# Fitting a helical minibinder to an archaeal RNase III domain protein

A tryptophan stands out at this binding site, offering both a broad ring to lean on and a chance to form a hydrogen bond. Phenylalanines and leucines extend the oily surface, and charged residues border it. The target is an RNase III domain-containing protein from Candidatus Bathyarchaeota archaeon, and the binder is a 78-residue minibinder that meets it with two helices.

Target sequence: MSKPNRGAREDGGRLDEKRLLSILLDKELAKFGDSLLNFSYSLALTKRKGKPTGNNVNNKVLSAAAKNAGIRRMLPSRMDRGDIADSVEALIGYAWLNRKVTLDELSSTLEDRIEEPVEAIERLIKIVLKRLRK

Starting binder: SDDDSSDKLKKLEKLAKKAEKALATILEKPEEALEKAIEEGKSKEEIEEAEKKLKKEERKAIKILRKFGKKLNKILSQ

Backbone model:
């Protein structure tokens, strides 16, 4: 199978560990989540600093936040920093698609800790995981 | 100066709401179709077809977000 299967809902409708792993490994979903995150981060920086920025959330920040939030333990041991960062982006993309987070919530969460982006992303991951269990 | 900052903040908040609505307009139905196919126990091929349609709309959504990013920069350069 070349892509993760979303069939985990057949197991009672909650997000199980196998389903979560398939989401975390979905590279195309990660591209969508990357776009959501970059827009939300640019909006947060703009609101806080009042000038345009082209800043992206870099892979070091995303992978550190993944580790702190407990996602790294769910992932294959051979994944590099970029792959771990993609998993965070995929999770965010999925959460938005499933209406567990809005762009405004993404942006406001990042804005609250704009000077500590690892902590900001960690908080975002924890919020998303909690809401996906609902 | 405070009026200018408040006006820009309102424009930024309106832009974020417009971006959210634009994304929902193209993604809501494909995502719902995929979820429905899964819930109804459709064949693997039917679920994969629904997923492929969703992925196609996701790629369009990436382009939409880039356009909103350009609008964000234009508001701030005023």
């Amino acid at each position: 199978m070349s892509k993760p299967n979303r069939g985990a809902r057949e197991d009672g409708g909650r997000l199980d560990e196998k389903r979560l792993l398939s989401i975390l490994l979905d590279k195309e979903l990660a591209k969508f989540g990357d776009s959501l995150l970059n827009f939300s981060y640019s909006l947060a920086l703009t609101k806080r600093k009042g000038k345009p920025t082209g800043n992206n959330v870099n892979n070091k920040v995303l992978s550190a936040a993944a580790k702190n939030a407990g996602i790294r333990r769910m992932l294959p041991s051979r994944m590099d920093r970029g792959d771990i960062a993609d998993s965070v982006e995929a999770l965010i993309g999925y959460a938005w698609l499933n209406r567990k987070v809005t762009l405004d919530e993404l942006s406001s969460t990042l804005e609250d800790r704009i000077e500590e982006p690892v902590e900001a992303i960690e908080r975002l991951i924890k919020i998303v995981l909690k809401r996906l269990r609902k | 100066s405070d009026d200018d900052s408040s006006d820009k903040l309102k424009k930024l908040e309106k832009l974020a709401k417009k971006a959210e609505k634009a994304l929902a307009t193209i993604l809501e139905k494909p995502e719902e179709a995929l979820e429905k196919a899964i819930e109804e126990g459709k064949s693997k091929e039917e679920i994969e077809e629904a997923e492929k349609k969703l992925k196609k709309e996701e790629r369009k959504a990436i382009k939409i977000l880039r356009k909103f990013g350009k609008k964000l920069n234009k508001i701030l350069s005023q």

Everything said here about binding is inferred from computed structures, and nothing has been measured. Each variant is made from the best design so far, called the working design, and compared with it.

## Variant 1: A61G

What happens when Ala61, in the binder's second helix, gives up its methyl group?

Result: A61G is predicted to strengthen binding and enters the working design. Alanine rests against target Phe32, whereas glycine only grazes it. The contacts do not explain the gain, especially as glycine usually makes a helix less stable.

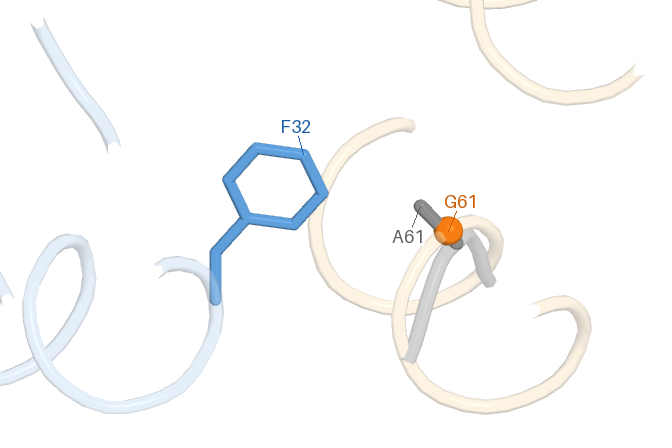
A61G beside target Phe32, with the old side chain in gray, the new one in orange and target residues in blue. Dashes in these pictures mark polar contacts in a single prediction; the description keeps to bonds found in a majority of the models.

## Variant 2: G69I

How does isoleucine fare in place of Gly69, further along the same helix?

Result: Predicted affinity falls sharply. Glycine just brushes target Phe39, while isoleucine presses on that ring and on target Ser35. The binder shifts, and its Leu72 loses target Thr46. The helix probably lies too close to the target here to admit a branched side chain.

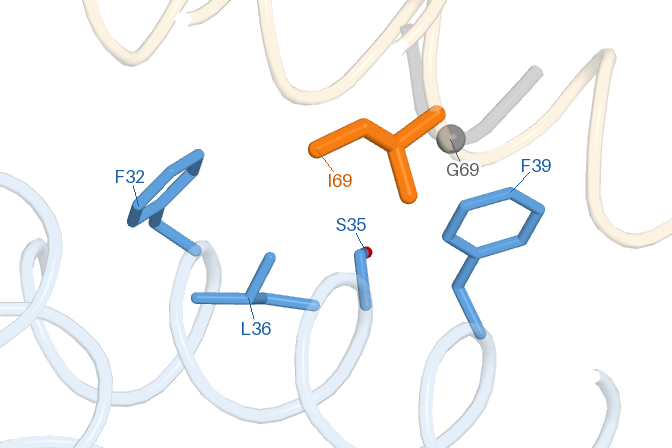
G69I near target Ser35 and Phe39, with the old binder laid onto the new pose.

## Variant 3: L9Q, A24K, L27H and K55P

What follows from three more polar residues in the first helix and a proline in the second?

Result: The set is predicted to impair binding severely, and the binder cannot be placed with confidence. In the working design, Leu27 nestles among target Phe32, Trp96 and Leu97, Leu9 meets target Lys47, Ala24 skims target Trp96, and Lys55 forms a salt bridge with target Asp26. Lost hydrophobic packing or a helix bent by proline could be responsible, but the effects cannot be separated.

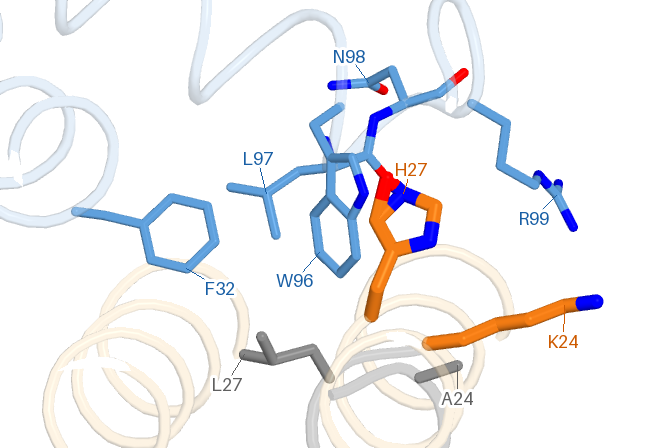
L27H and A24K near target Phe32, Trp96 and Leu97.

## Variant 4: I62W

Does tryptophan suit position 62, midway along the binder's second helix?

Result: I62W is far inferior by the score. Isoleucine fits against target Lys31, Phe32 and Ser35, but with tryptophan no reliable arrangement emerges. This lone replacement suggests a space that suits a compact aliphatic group and cannot take a double ring.

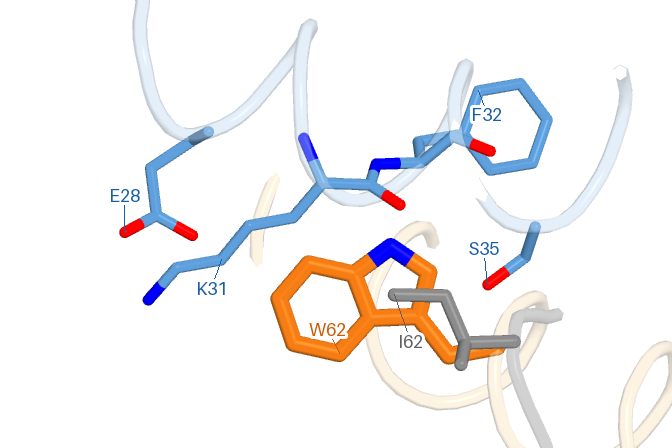
I62W with target Glu28, Lys31, Phe32 and Ser35.

## Variant 5: L9I, L12A, E20M and E31D

What if two leucines and two glutamates in the first helix are replaced together?

Result: Predicted affinity decreases greatly, and the modelled complex is too uncertain to show new contacts. Beforehand, binder Glu20 hydrogen-bonds to target Trp96 and the backbone of target Leu103, a role methionine is poorly equipped for. Binder Leu9 and Leu12 cover target Leu43, Thr46 and Lys47 between them, and binder Glu31 pairs with target Arg99. Disturbing any of these might matter.

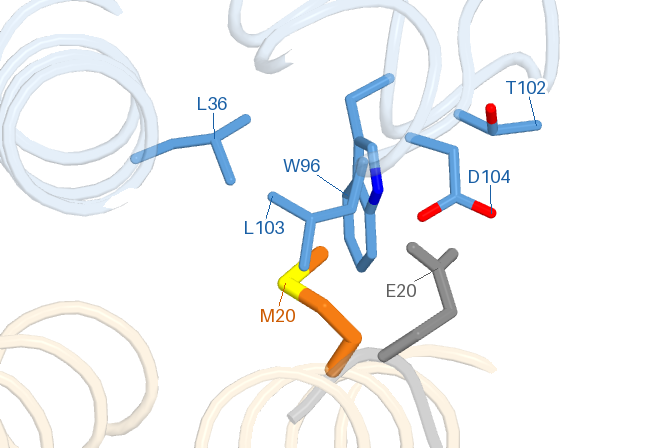
E20M near target Trp96, Thr102 and Leu103.

## Variant 6: E28Q, E35Y, I38Y and L65F

How do a glutamine and two tyrosines in the first helix combine with a phenylalanine in the second?

Result: They are predicted to weaken binding greatly. Binder Tyr35 gains a hydrogen bond to target Arg9, and binder Phe65 adds target Phe32 to its neighbours, while positions 28 and 38 lose faint contacts. However, the binder moves: its Leu12 leaves target Leu43, and its Glu20 leaves target Thr102 and Leu103. The new contacts apparently fail to repay those losses.

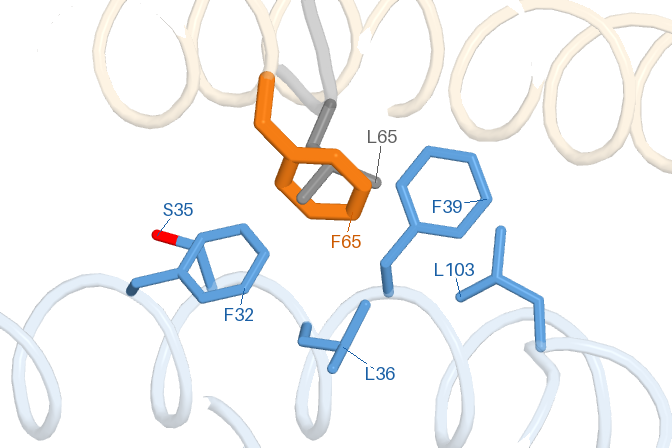
L65F among target Phe32, Ser35, Leu36 and Phe39.

## Variant 7: E35S, L65A, F68Y and G69D

What comes of a serine in the first helix, with alanine, tyrosine and aspartate clustered in the second?

Result: Predicted affinity falls steeply, and the binder's position becomes uncertain. Its original Leu65, Phe68 and Gly69 gather around target Phe39, while its Glu35 has no lasting partner. Removing hydrocarbon and adding a charge beside that ring are both plausible causes, though this variant isolates neither.

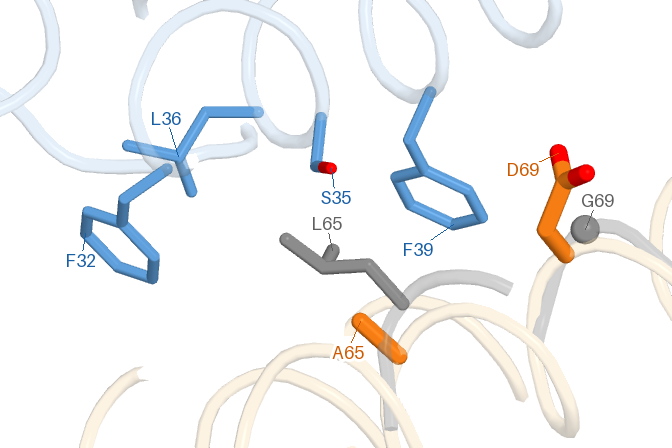
L65A and G69D near target Leu36 and Phe39, with the variant laid onto the earlier design's pose.

## Variant 8: L65A

What does shortening binder Leu65 to alanine do by itself?

Result: This replacement alone is predicted to impair binding severely. Leucine reaches target Ser35, Leu36 and Phe39, and the alanine variant yields no dependable complex. A methyl group is probably too little to fill this mostly nonpolar patch.

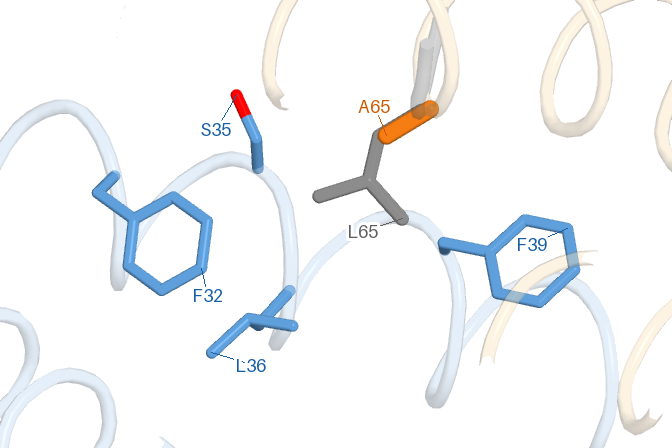
L65A near target Ser35, Leu36 and Phe39, with the variant laid onto the earlier design's pose.

## Variant 9: L27W, L54E, I62F and L72Y

What if aromatic rings replace three aliphatic side chains across the helices, and binder Leu54 becomes acidic?

Result: The variant is markedly inferior by the score. In a shifted complex, binder Trp27 lies against target Arg99, away from the hydrophobic cluster. Binder Phe62 keeps only target Phe32, Tyr72 meets target Phe39 and Ser42, and Glu54 has no stable contact. Binder Leu9 and Leu12 also lose their packing. The rings may pry the surfaces apart, but no single one can be blamed.

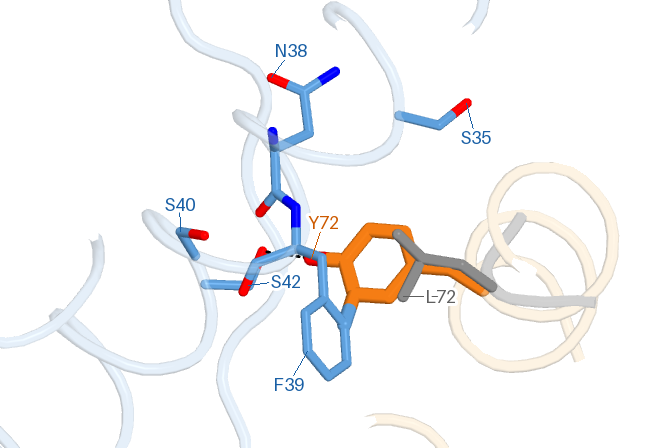
L72Y near target Phe39 and Ser42, with the old binder laid onto the new pose.

## Variant 10: E31N

How does a shorter, neutral amide compare with Glu31 in the binder's first helix?

Result: Predicted affinity rises, and E31N joins A61G in the working design. Asparagine gives up the salt bridge to target Arg99 but stays against target Leu97, and it hydrogen-bonds to that residue's backbone and to target Asn98. These close polar contacts may be worth more than a charge pair at the rim.

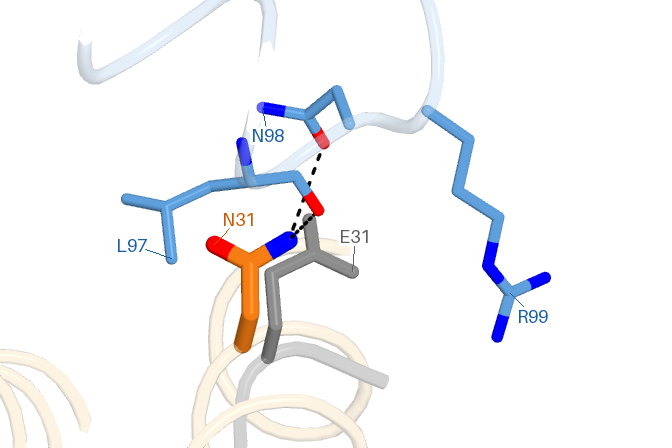
E31N with target Leu97, Asn98 and Arg99.

## Variant 11: A19D, E58D, L72R and L76I

What is the effect of an aspartate in each helix, plus arginine and isoleucine near the binder's C terminus?

Result: Predicted affinity decreases sharply. Binder Leu72 sits snugly on target Ser42, Leu43 and Thr46, whereas arginine only skims the area. Binder Asp19 hardly reaches target Phe39, Ile76 retains only target Pro52, and Asp58 stays on target Phe32. New contacts elsewhere, including a hydrogen bond from binder Glu35 to target Tyr94, do not compensate. Charges facing nonpolar surface are a likely, unproven cause.

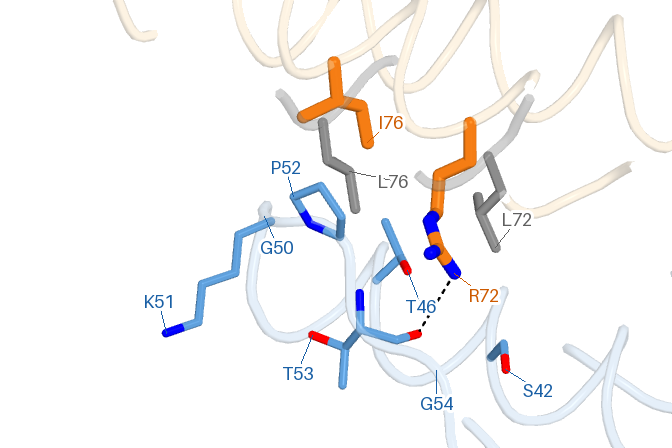
L76I and L72R near target Ser42, Thr46 and Pro52.

## Variant 12: A22E

Does a negative charge at position 22 of the first helix matter?

Result: Predicted affinity is essentially unchanged, and the replacement is not kept. Neither alanine nor glutamate makes a lasting contact with the target, which probably explains the tolerance.

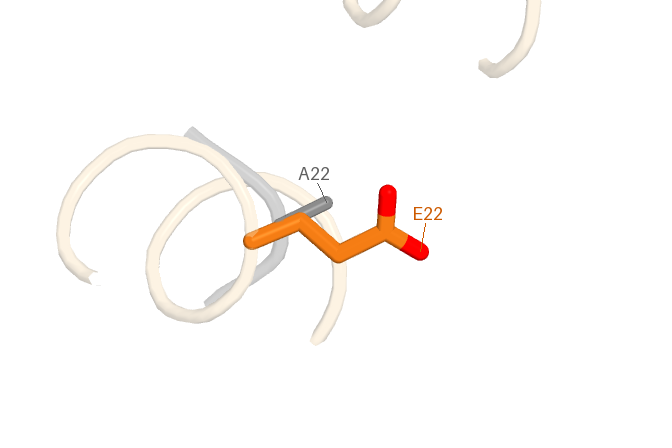
A22E, with no target residue close enough to be drawn.

## Variant 13: L23E, I47V, E48G and K55R

What happens when a glutamate in the first helix accompanies three replacements early in the second?

Result: Together they are predicted to weaken binding greatly. Binder Glu23 still touches target Trp96, but sets a charge where leucine offers hydrocarbon. Binder Arg55 loses lysine's salt bridge to target Asp26. The binder also shifts, parting its Arg59 from target Glu28 and its Leu72 from target Leu43. Positions 47 and 48 have no steady contact either way, though they could affect the helix itself.

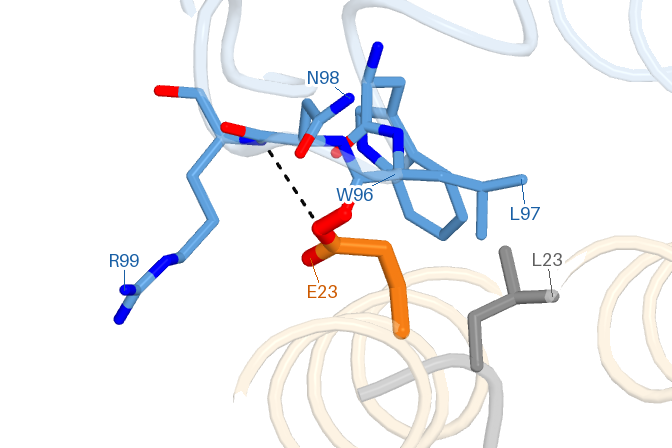
L23E near target Trp96 and Leu97, with the old binder laid onto the new pose.

## Variant 14: L65V

Can valine stand in for binder Leu65?

Result: Predicted affinity stays about level, and the working design keeps leucine. Valine loses target Leu36 but holds target Ser35 and Phe39. Unlike alanine, it seems to supply enough nonpolar bulk.

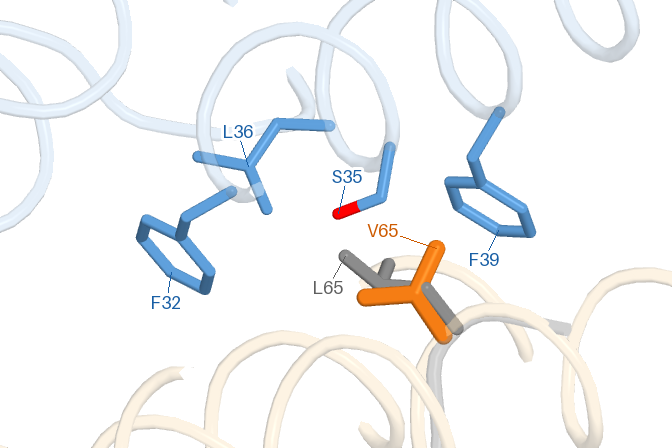
L65V with target Ser35, Leu36 and Phe39.

## Variant 15: A19W, K42D, L65W and L76F

How does the binder respond to three new aromatic residues on its helices and an aspartate in its connecting loop?

Result: Predicted affinity falls a long way, with no trustworthy placement on the target. Binder Ala19 and Leu65 both touch target Phe39, so two tryptophans may crowd that ring. Binder Leu76 lies by the target loop around Pro52, and binder Lys42 has no regular partner. Each replacement's share is unknown.

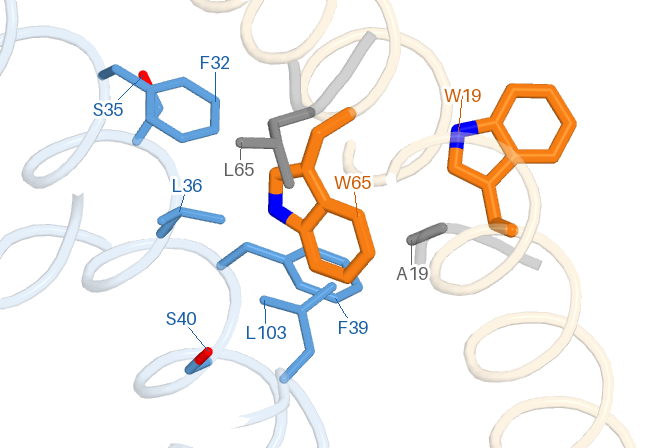
L65W and A19W around target Phe39, with the variant laid onto the earlier design's pose.

## Variant 16: F68Y

What does adding a hydroxyl to Phe68 in the binder's second helix change?

Result: The two designs are about equal by the score, so phenylalanine stays. Either ring rests on target Phe39, suggesting that the aromatic contact is preserved and the hydroxyl adds little.

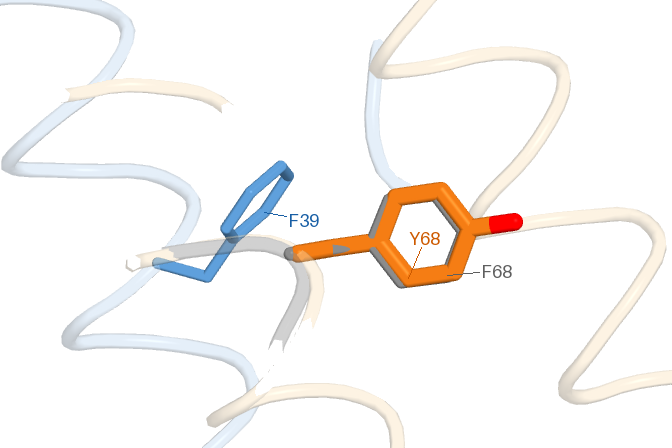
F68Y beside target Phe39.

## Variant 17: K55H, E58L, L65V and L76A

What if the second helix trades two charged residues for histidine and leucine, and two leucines for smaller side chains?

Result: The combination is predicted to improve binding, and all four replacements enter the working design. Where binder Glu58 meets only target Phe32, leucine also reaches target Leu29 and Leu97. Binder His55 replaces the salt bridge to target Asp26 with a hydrogen bond, Val65 lets go of target Leu36, and Ala76 keeps only target Pro52.

Elsewhere, binder Lys17 gains a salt bridge to target Asp104, while binder Glu35 and Ile38 settle against target Tyr94 and Arg19, respectively. A better hydrophobic match at position 58 is an attractive explanation, but E58L is never tested alone.

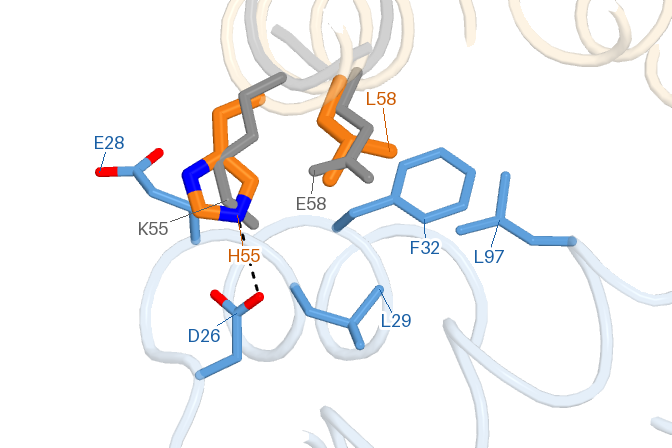
E58L and K55H with target Asp26, Leu29, Phe32 and Leu97.

## Variant 18: A76R

How does a long, charged side chain fare at position 76, near the binder's end?

Result: Predicted affinity hardly moves, and alanine remains. Arginine keeps target Pro52 and adds target Thr46, while binder Ala19 loses its packing with target Phe39. This peripheral position appears to accept quite different side chains.

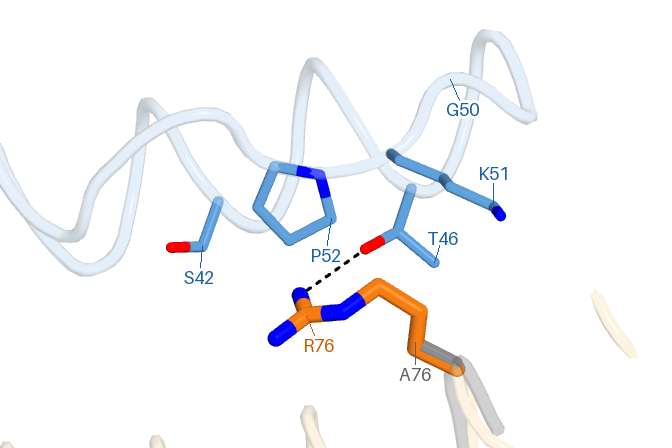
A76R near target Thr46 and Pro52.

## What this target wants from a binder

The best design overall is variant 17, which carries E31N, K55H, E58L, A61G, L65V and L76A. It is far superior to the start by the score, and its interface is predicted with confidence.

Final binder: SDDDSSDKLKKLEKLAKKAEKALATILEKPNEALEKAIEEGKSKEEIEEAEKKLHKELRKGIKIVRKFGKKLNKIASQ

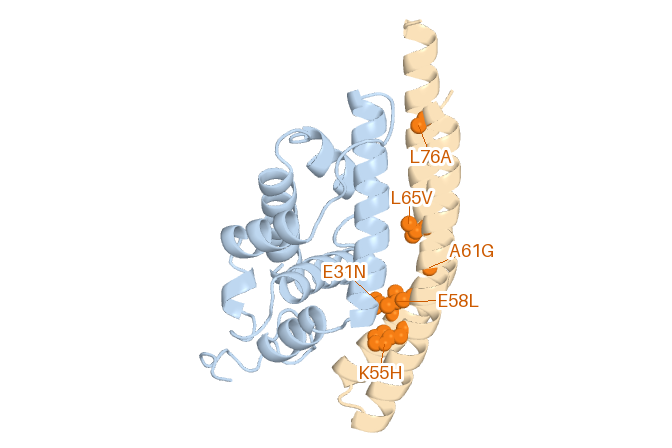
The whole final complex, with the target in pale blue, the binder in pale orange and side chains that differ from the start as orange spheres.

The predictions favor medium-sized aliphatic side chains along the target helix bearing Phe32 and Phe39. Single replacements give the clearest evidence: binder position 62 prefers isoleucine to tryptophan, and 65 takes leucine or valine but not alanine. Glycine is preferred to alanine at 61 and to isoleucine at 69, while 68 accepts phenylalanine or tyrosine. Binder leucines at 12, 23, 27, 58 and 72 extend the hydrophobic face, although their support comes from contacts and combined replacements.

At the rim, the predictions favor hydrogen bonds, most directly from binder Asn31 to target Leu97 and Asn98. The final design also links binder Glu20 to target Trp96 and Leu103, and binder His55 to target Asp26. Binder positions 22 and 76 appear more forgiving. The predictions disfavor added bulk at 62 and 69 and, less certainly, proline within a helix and new charges or large rings on the nonpolar face.